Designing a minibinder against the phosphocarrier protein HPr

The surface that the binder covers on HPr, a phosphocarrier protein from Christensenella, is formed by two helical stretches, their neighboring loops and the edge of a sheet. It mixes nonpolar side chains with serines and charged groups.

The target sequence: MICKTMKIKNNVGLHARPVSVIAAEAQKYCSEISLKHGCDAVSAKSSVKLLSLCVGAGHTVELICDGPDEKIAMEQLTKVFEHINEEN

The starting binder, 77 residues long: SDEILKFLKKIAKKVESSVDVEITQKGKNHYELTFKNKKTGKKKTPNLLLDDDDPEMIKEDLKMIKEVVKIIKKKLQ

Here is the predicted structure of the unmutated complex.
Amino acid sequence: MICKTMKIKNNVGLHARPVSVIAAEAQKYCSEISLKHGCDAVSAKSSVKLLSLCVGAGHTVELICDGPDEKIAMEQLTKVFEHINEEN
Amino acid sequence: SDEILKFLKKIAKKVESSVDVEITQKGKNHYELTFKNKKTGKKKTPNLLLDDDDPEMIKEDLKMIKEVVKIIKKKLQ
Repeated sequence: MICKTMKIKNNVGLHARPVSVIAAEAQKYCSEISLKHGCDAVSAKSSVKLLSLCVGAGHTVELICDGPDEKIAMEQLTKVFEHINEEN
Repeated sequence: SDEILKFLKKIAKKVESSVDVEITQKGKNHYELTFKNKKTGKKKTPNLLLDDDDPEMIKEDLKMIKEVVKIIKKKLQ
């Protein structure tokens, strides 16, 4: 299990477009992948559940990858979050 | 933009009477819907950014919002 804290730096937060990109990438891996915001944790493989986390600009989230491919999943999803933070 | 606001108001009216819904426009295509449970005071604000220029993207985003509203209603209870 790998856990990493990330800050959402774009101006809008995790709206429909970023959550769709996150979910599509997460679905590539066999690992269980969760995103945590405050007291809530959801599967990162569901864009609807990700959007329901209500993550806004400047908020902090925890990415949790647990499974056989957890290392590559964490690495690739970290890159997805970096691109989201660059796009405003 | 008027069409998006009308749709959001329709969704807000269908929410149960125990939950207050407030719609705030933060930008041209950026809306916030704040859901508040009247009894517990719990709040959730899903983040909306919609693009009026692509009707198919708007339809998909609005479908997603409808499902998100169902989840938020459960979390607020």

The binder's third strand lies against target V12, H15 and C54, and its second helix crosses target A16, V48, L51 and S52. Salt bridges join binder K44 to target D40 and binder D61 to target R17.

All structures here are models, and each effect on binding comes from a calculation rather than an experiment. Every round applies mutations to the reference, the best design so far. Mutations always belong to the binder, and target residues are marked as such.

Round 1 combines L49→I and M64→Q. L49, on the third strand, touches target V12 and H15, while M64, on the second helix, rests on target A16, V48 and L51. The pair is computed to be unfavorable, and no reliable bound arrangement emerges. Putting a polar amide on that nonpolar patch may be costly, though the branched isoleucine could also contribute.

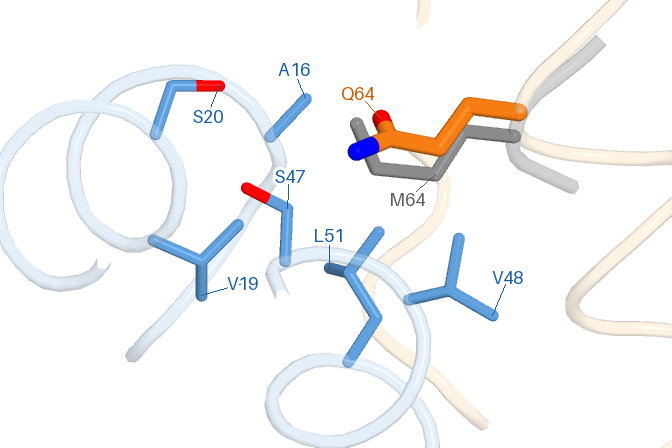
M64→Q beside target A16, V48 and L51, with the old side chain gray, the new one orange and target residues blue. Here and below, any dashes link polar atoms that lie close in one sampled model; the text follows the consensus of the predictions, so the two can differ.

Round 2 tries M57→E and I71→H, both on the second helix. M57 lies along target R17, and I71 meets target V48 and S52. The computed effect is unfavorable. Glutamate could in principle pair with the arginine, but the model cannot place this binder with confidence, so the cause stays open.

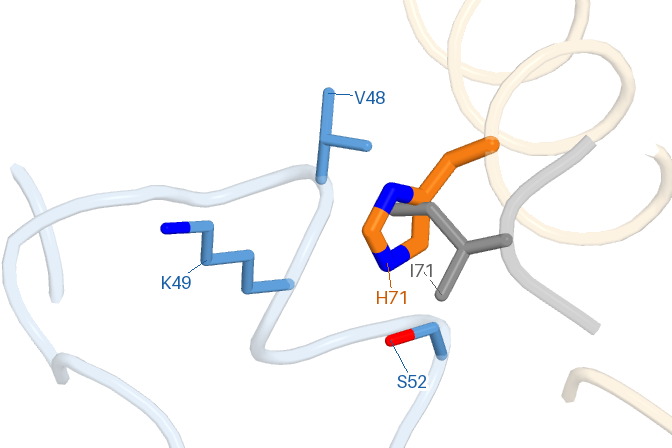
I71→H near target V48, K49 and S52.

Round 3 pairs K44→R with M64→A. Besides its salt bridge, K44 touches target C54, and M64 covers target A16, V48 and L51. This is computed to be unfavorable, again without a trustworthy complex. Arginine keeps the charge whereas alanine removes most of a packing side chain, making position 64 the likelier cause.

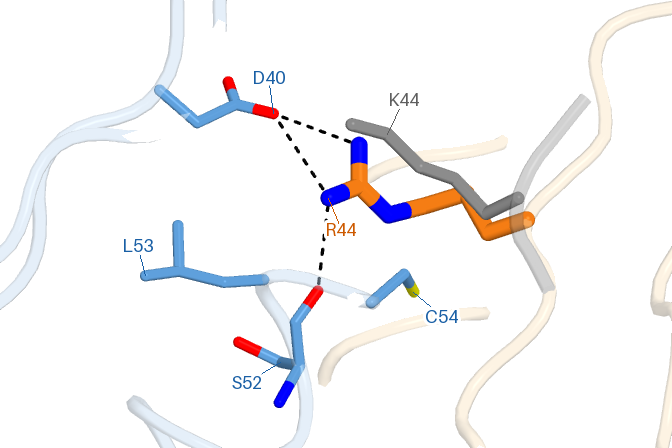
K44→R with target D40, S52 and C54.

Round 4 introduces N47→P and K75→R. N47, on the third strand, touches target V12 and hydrogen bonds to its backbone. K75, late in the second helix, only grazes target D40, V42 and S52. Together they are computed to be strongly favorable, and both enter the reference.

P47 gives up the hydrogen bond but nestles among target V12, G13, L14, H15, L51, C54 and V55. R75 lies against target D40 and S52, hydrogen bonding to the serine and its backbone. Binder I72 also gains target C54, while I71 leaves target V48. A compact ring in a largely nonpolar hollow and a guanidinium group with several hydrogen bond donors are both plausible gains.

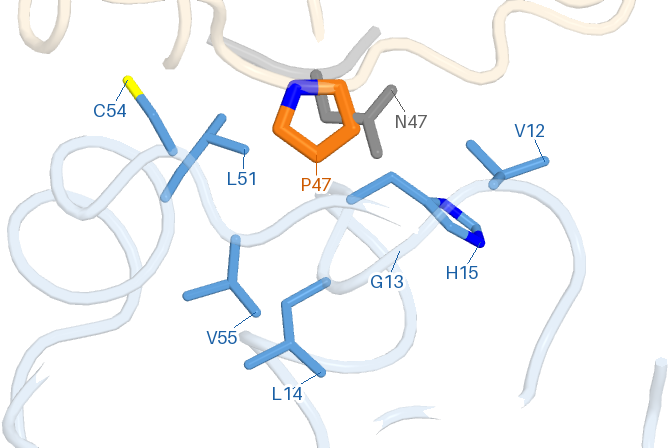
N47→P among target V12, G13, L14, H15, L51, C54 and V55.

Round 5 makes L48→A and M64→V. L48, on the third strand, brushes target V12 and H15, and M64 now spans target A16, S47, V48 and L51. The result is computed to be strongly unfavorable. A48 touches target H15, but V64 retains only target V48, and binder L49 loses its packing. Valine probably lacks methionine's reach, and its branching suits a helix less well.

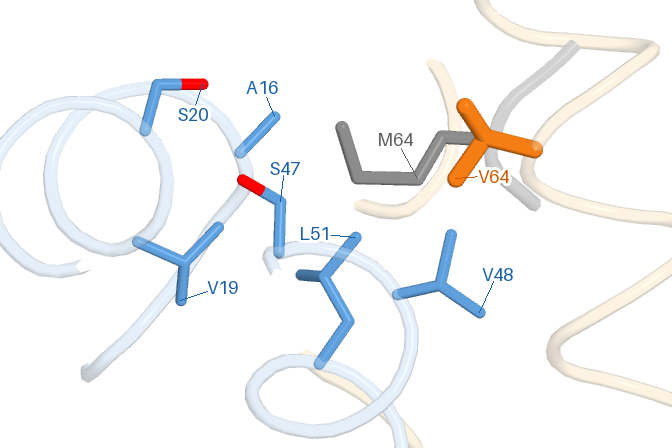
M64→V facing target A16, S47, V48 and L51.

Round 6 tests I71→H with R75→T. I71 sits against target K49 and S52, and R75 holds the hydrogen bonds to that serine. By computation, the pair is highly unfavorable. H71 keeps the same partners, but T75 makes no lasting contact, and binder M64 and I72 lose target V48 and C54, respectively. Threonine is probably too short to replace arginine, although histidine may share the cost.

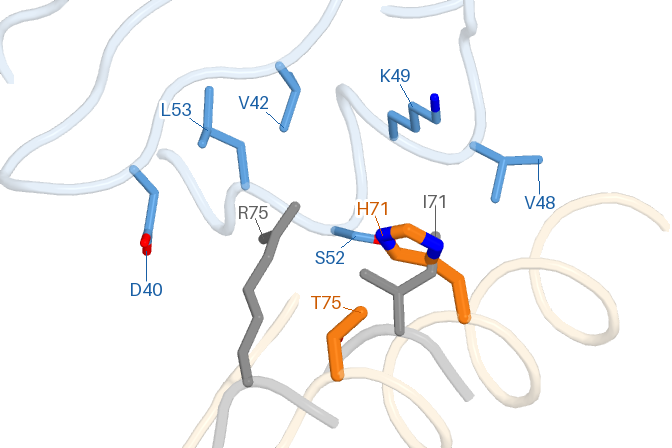
I71→H and R75→T near target D40, K49 and S52.

Round 7 brings M64→Q together with I71→F. The methionine covers target A16, S47, V48 and L51, and the isoleucine meets target K49 and S52. The computed change is very unfavorable. Q64 keeps only target L51, while F71 touches target V48 and K49 and leaves S52. Glutamine is nearly as long as methionine, which suggests that nonpolar character matters too, though the aromatic ring complicates the comparison.

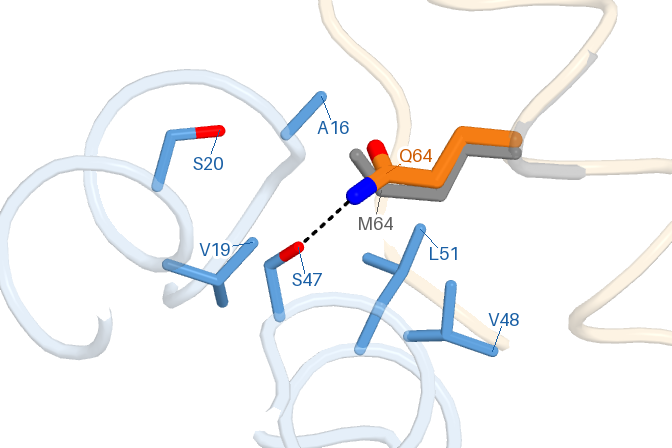
M64→Q against target A16, S47, V48 and L51.

Round 8 alters the third strand with T45→W and P47→V. T45 skims target C54, and P47 occupies the hollow between target V12 and V55. This combination is computed to be markedly unfavorable. W45 still only skims the cysteine, and V47 has just a faint contact with target L51. Being small and nonpolar seems insufficient at position 47, so proline's shape may matter.

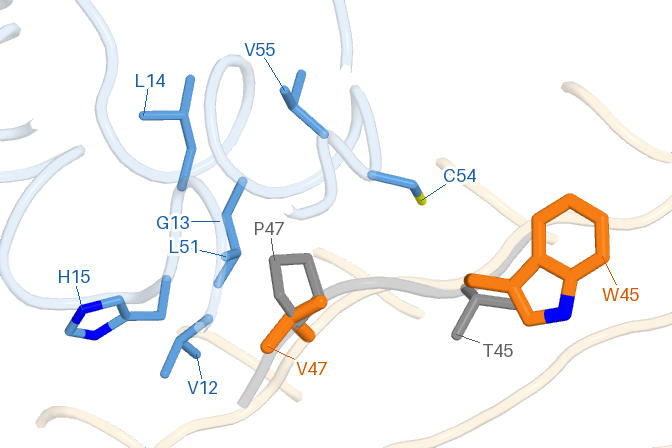
P47→V and T45→W beside target V12, L51 and C54.

Round 9 applies I23→L and P47→N. I23, on the first strand, has no persistent target contact, whereas P47 sits in its hollow. The calculation finds the pair strongly unfavorable. N47 regains the hydrogen bond to the backbone of target V12 but packs only against V12 and H15. Since L23 also stays off the target, the likely lesson is that proline's packing outweighs that bond.

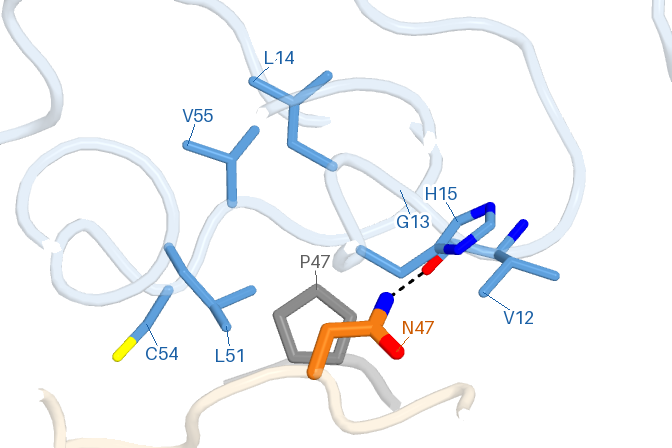
P47→N with target V12, H15, L51 and C54.

Round 10 shortens side chains with L49→V and I71→A. L49 contacts target V12 and H15, and I71 contacts target K49 and S52. The outcome is computed to be sharply unfavorable. V49 loses steady contact and A71 scarcely reaches target S52. The whole binder shifts, with P46 moving onto target H37 and H59 and P47 leaving target V12 and L14. Trimming both strand and helix may leave too little to hold the original position.

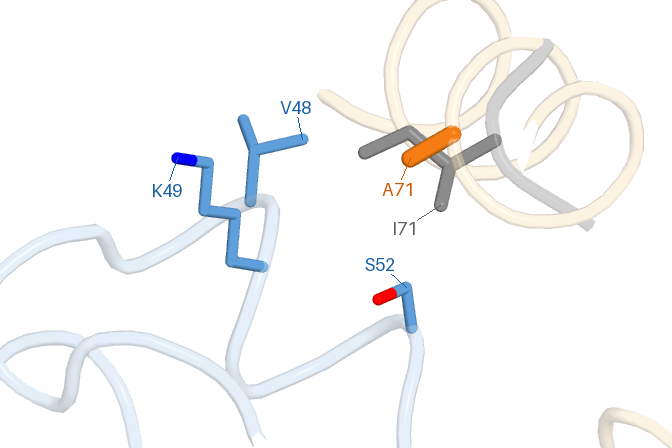
I71→A near target V48, K49 and S52.

Round 11 uses P47→W and I72→F. P47 lies in the hollow by target V12, and I72, on the second helix, touches target C54. Computation rates this as very unfavorable and yields no dependable docking. Two large rings near the same target loop may crowd it, but there are no contacts to confirm this.

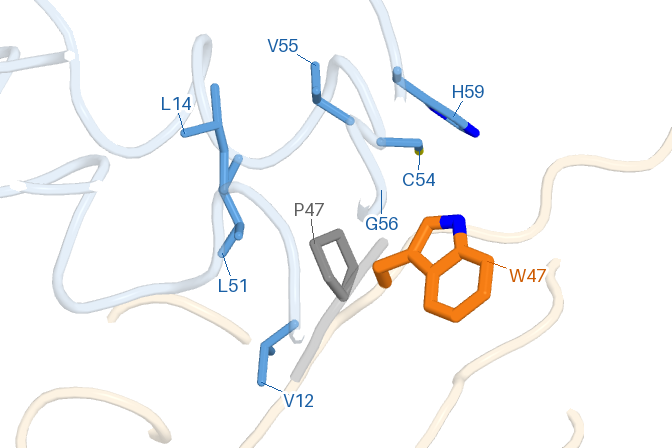
P47→W beside target V12, C54, V55 and G56.

Round 12 couples P46→H with L48→V on the third strand. P46 touches target C54, and L48 lightly meets target V12 and H15. These mutations are computed to be strongly unfavorable. H46 packs against target L51 and hydrogen bonds to its backbone, while V48 of the binder makes no stable contact. Binder P47 loses target L14 and C54, and M64 loses target A16. The new bond may come at the expense of neighboring packing.

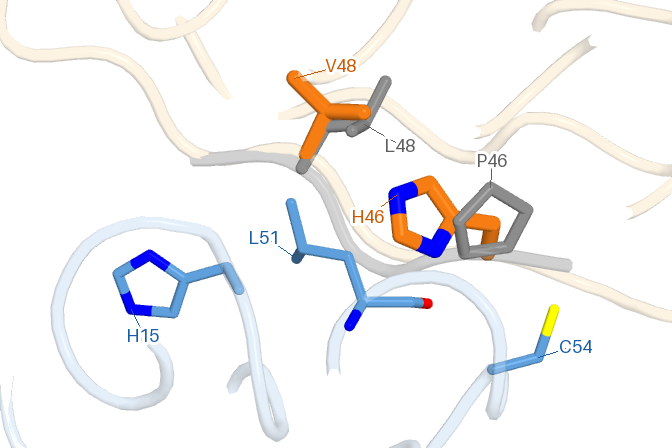
P46→H and L48→V with target H15, L51 and C54.

Round 13 joins H30→M to I71→Y. H30, on the second strand, rests on target V12, and I71 on target K49 and S52. The computed effect is heavily unfavorable. M30 hardly reaches the valine. Y71 adds target V48 and binder R75 gains a salt bridge to target D40, yet binder M64 loses target V48 and I72 loses target C54. The ring may displace its neighbors on the helix, though the loss at position 30 could matter too.

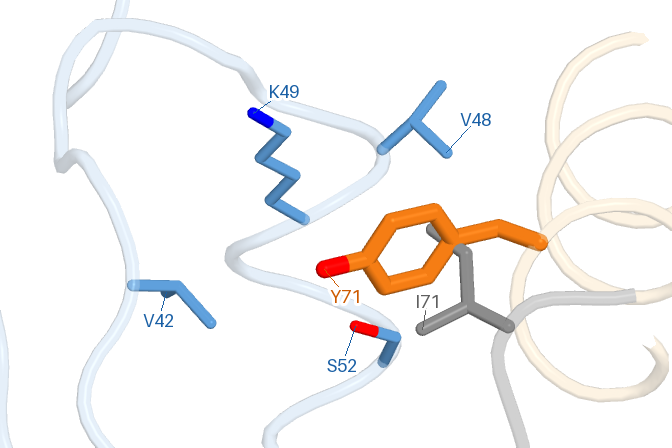
I71→Y against target V48, K49 and S52.

Round 14 consists of P46→I and V68→A. P46 contacts target C54, and V68, on the second helix, contacts target V48, L51 and S52. The pair is computed to be favorable and is carried forward. I46 packs against target L51, A68 keeps target L51 and S52, and binder P47 lets go of target L14. Isoleucine suits a strand and alanine a helix, so either may help the binder settle against the target.

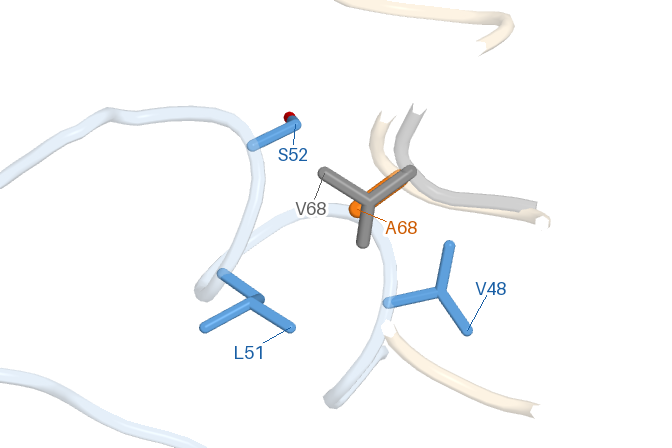
V68→A facing target V48, L51 and S52.

Round 15 examines P47→Y and I72→S. In this reference, P47 touches target V12, G13 and V55, and I72 touches target S52 and C54. The change is computed to be neutral, so the reference stands. Y47 lies across target V12, C54, V55 and G56, and S72 hydrogen bonds to the backbone of target S52. Position 47 can apparently accept a larger ring, perhaps because position 72 shrinks alongside it.

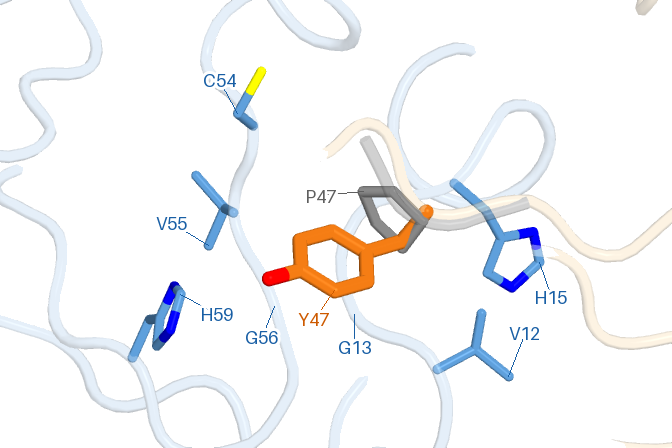
P47→Y beside target V12, C54, V55 and G56.

Round 16 takes L48→Q with E67→K. L48 is in slight contact with target V12 and H15, and E67, on the second helix, touches target V48. The pair is computed to be severely unfavorable. Q48 hydrogen bonds to the backbone of target A16 and K67 keeps the valine contact, but binder D61 loses its salt bridge to target R17. That loss may outweigh the new bond, and the charge reversal near target K49 could add to it.

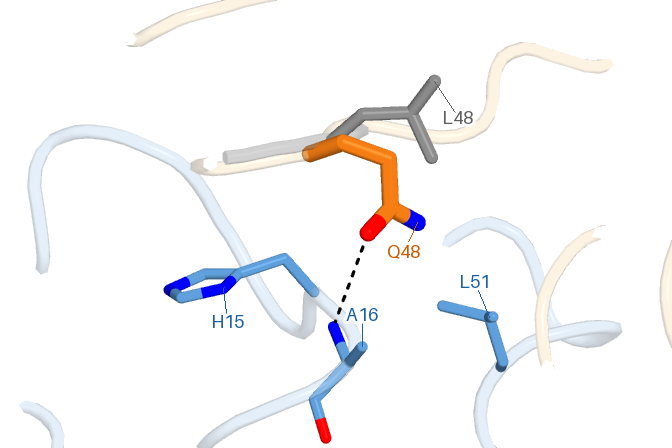
L48→Q near target H15, A16 and L51.

Round 17 makes the conservative mutations D52→E and I72→V. D52 is in a binder loop without steady target contact, and I72 meets target S52 and C54. The computed result is favorable, and both mutations join the reference. E52 stays off the target and V72 keeps the same partners, while binder P47 loses target V55 and I71 loses target K49. These contacts do not explain the gain.

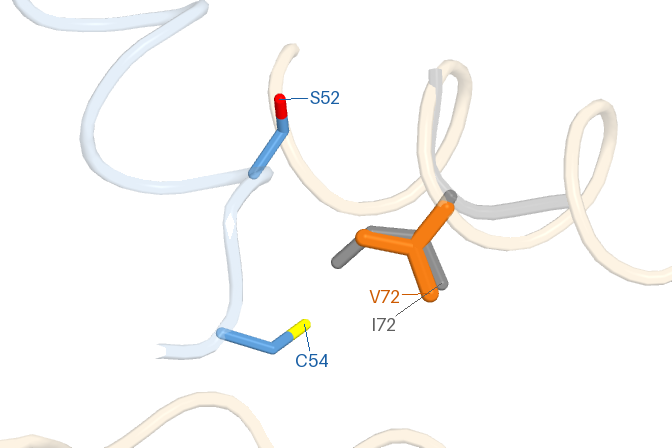
I72→V with target S52 and C54.

Round 18 tries L49→D and I71→L. L49 touches target V12 and H15, and I71 now touches only target S52. The effect is computed to be neutral, and neither mutation is kept. D49 retains target H15, and L71 reaches target K49 as well as S52. Leucine seems a reasonable substitute for an aliphatic residue of the same size.

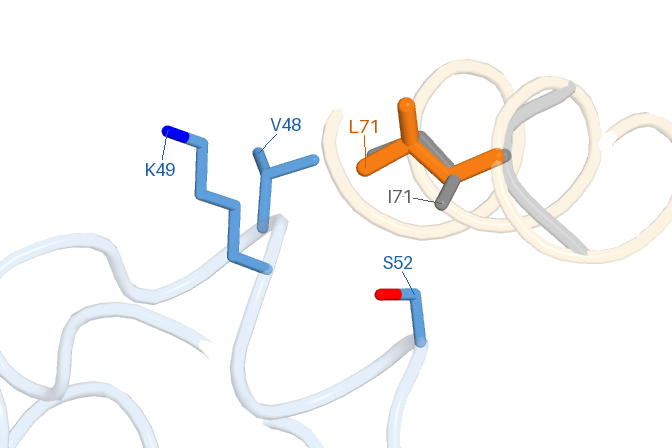
I71→L near target V48, K49 and S52.

Round 19 pairs D20→E with L49→D. D20, on the first strand, makes no regular target contact, and L49 lies against target V12 and H15. Computation finds this neutral, leaving the reference unchanged. E20 remains off the interface and D49 again holds only target H15. The packing of L49 against target V12 therefore appears dispensable in this design.

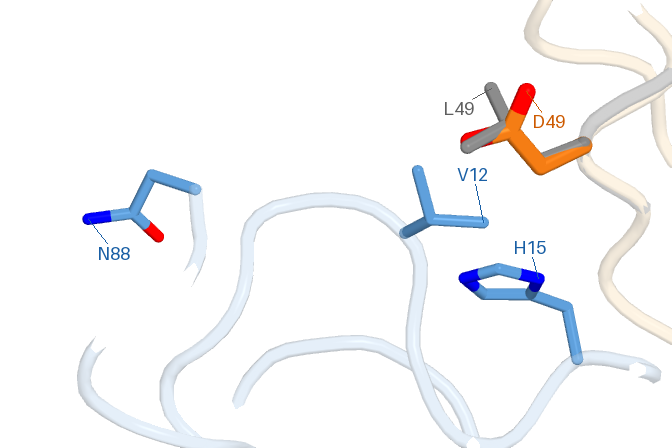
L49→D beside target V12, H15 and N88.

The best design comes from round 17 and carries P46→I, N47→P, D52→E, V68→A, I72→V and K75→R. Its modelled interface is confident, and it is predicted to bind far better than the start.

Its sequence: SDEILKFLKKIAKKVESSVDVEITQKGKNHYELTFKNKKTGKKKTIPLLLDEDDPEMIKEDLKMIKEAVKIVKKRLQ

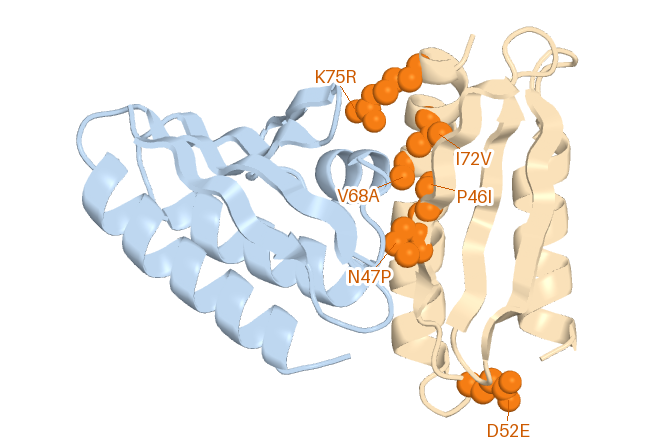
The final complex, with the target pale blue, the binder pale orange and side chains that differ from the start as orange spheres.

The predictions favor a binder that covers this target's nonpolar patches closely and secures their edges with polar contacts. On the strand, they favor proline at position 47 against target V12 and G13, with isoleucine at 46 against target L51. On the helix, they favor a long, flexible methionine at 64 over target A16, S47, V48 and L51, alanine at 68, and aliphatic residues at 71 and 72 around target S52 and C54. At the edges, the preferred design has arginine at 75 hydrogen bonding to target S52, and keeps the salt bridges from binder K44 to target D40 and from binder D61 to target R17. Position 49 tolerates aspartate, and tyrosine at 47 is tolerated alongside serine at 72.

The predictions argue against shortening or polarizing position 64, putting a ring or alanine at 71, shortening R75, replacing binder L48, and gaining a hydrogen bond at the cost of surrounding contacts. Because every mutation is tested with a partner, these preferences are inferences, firmest where several rounds agree.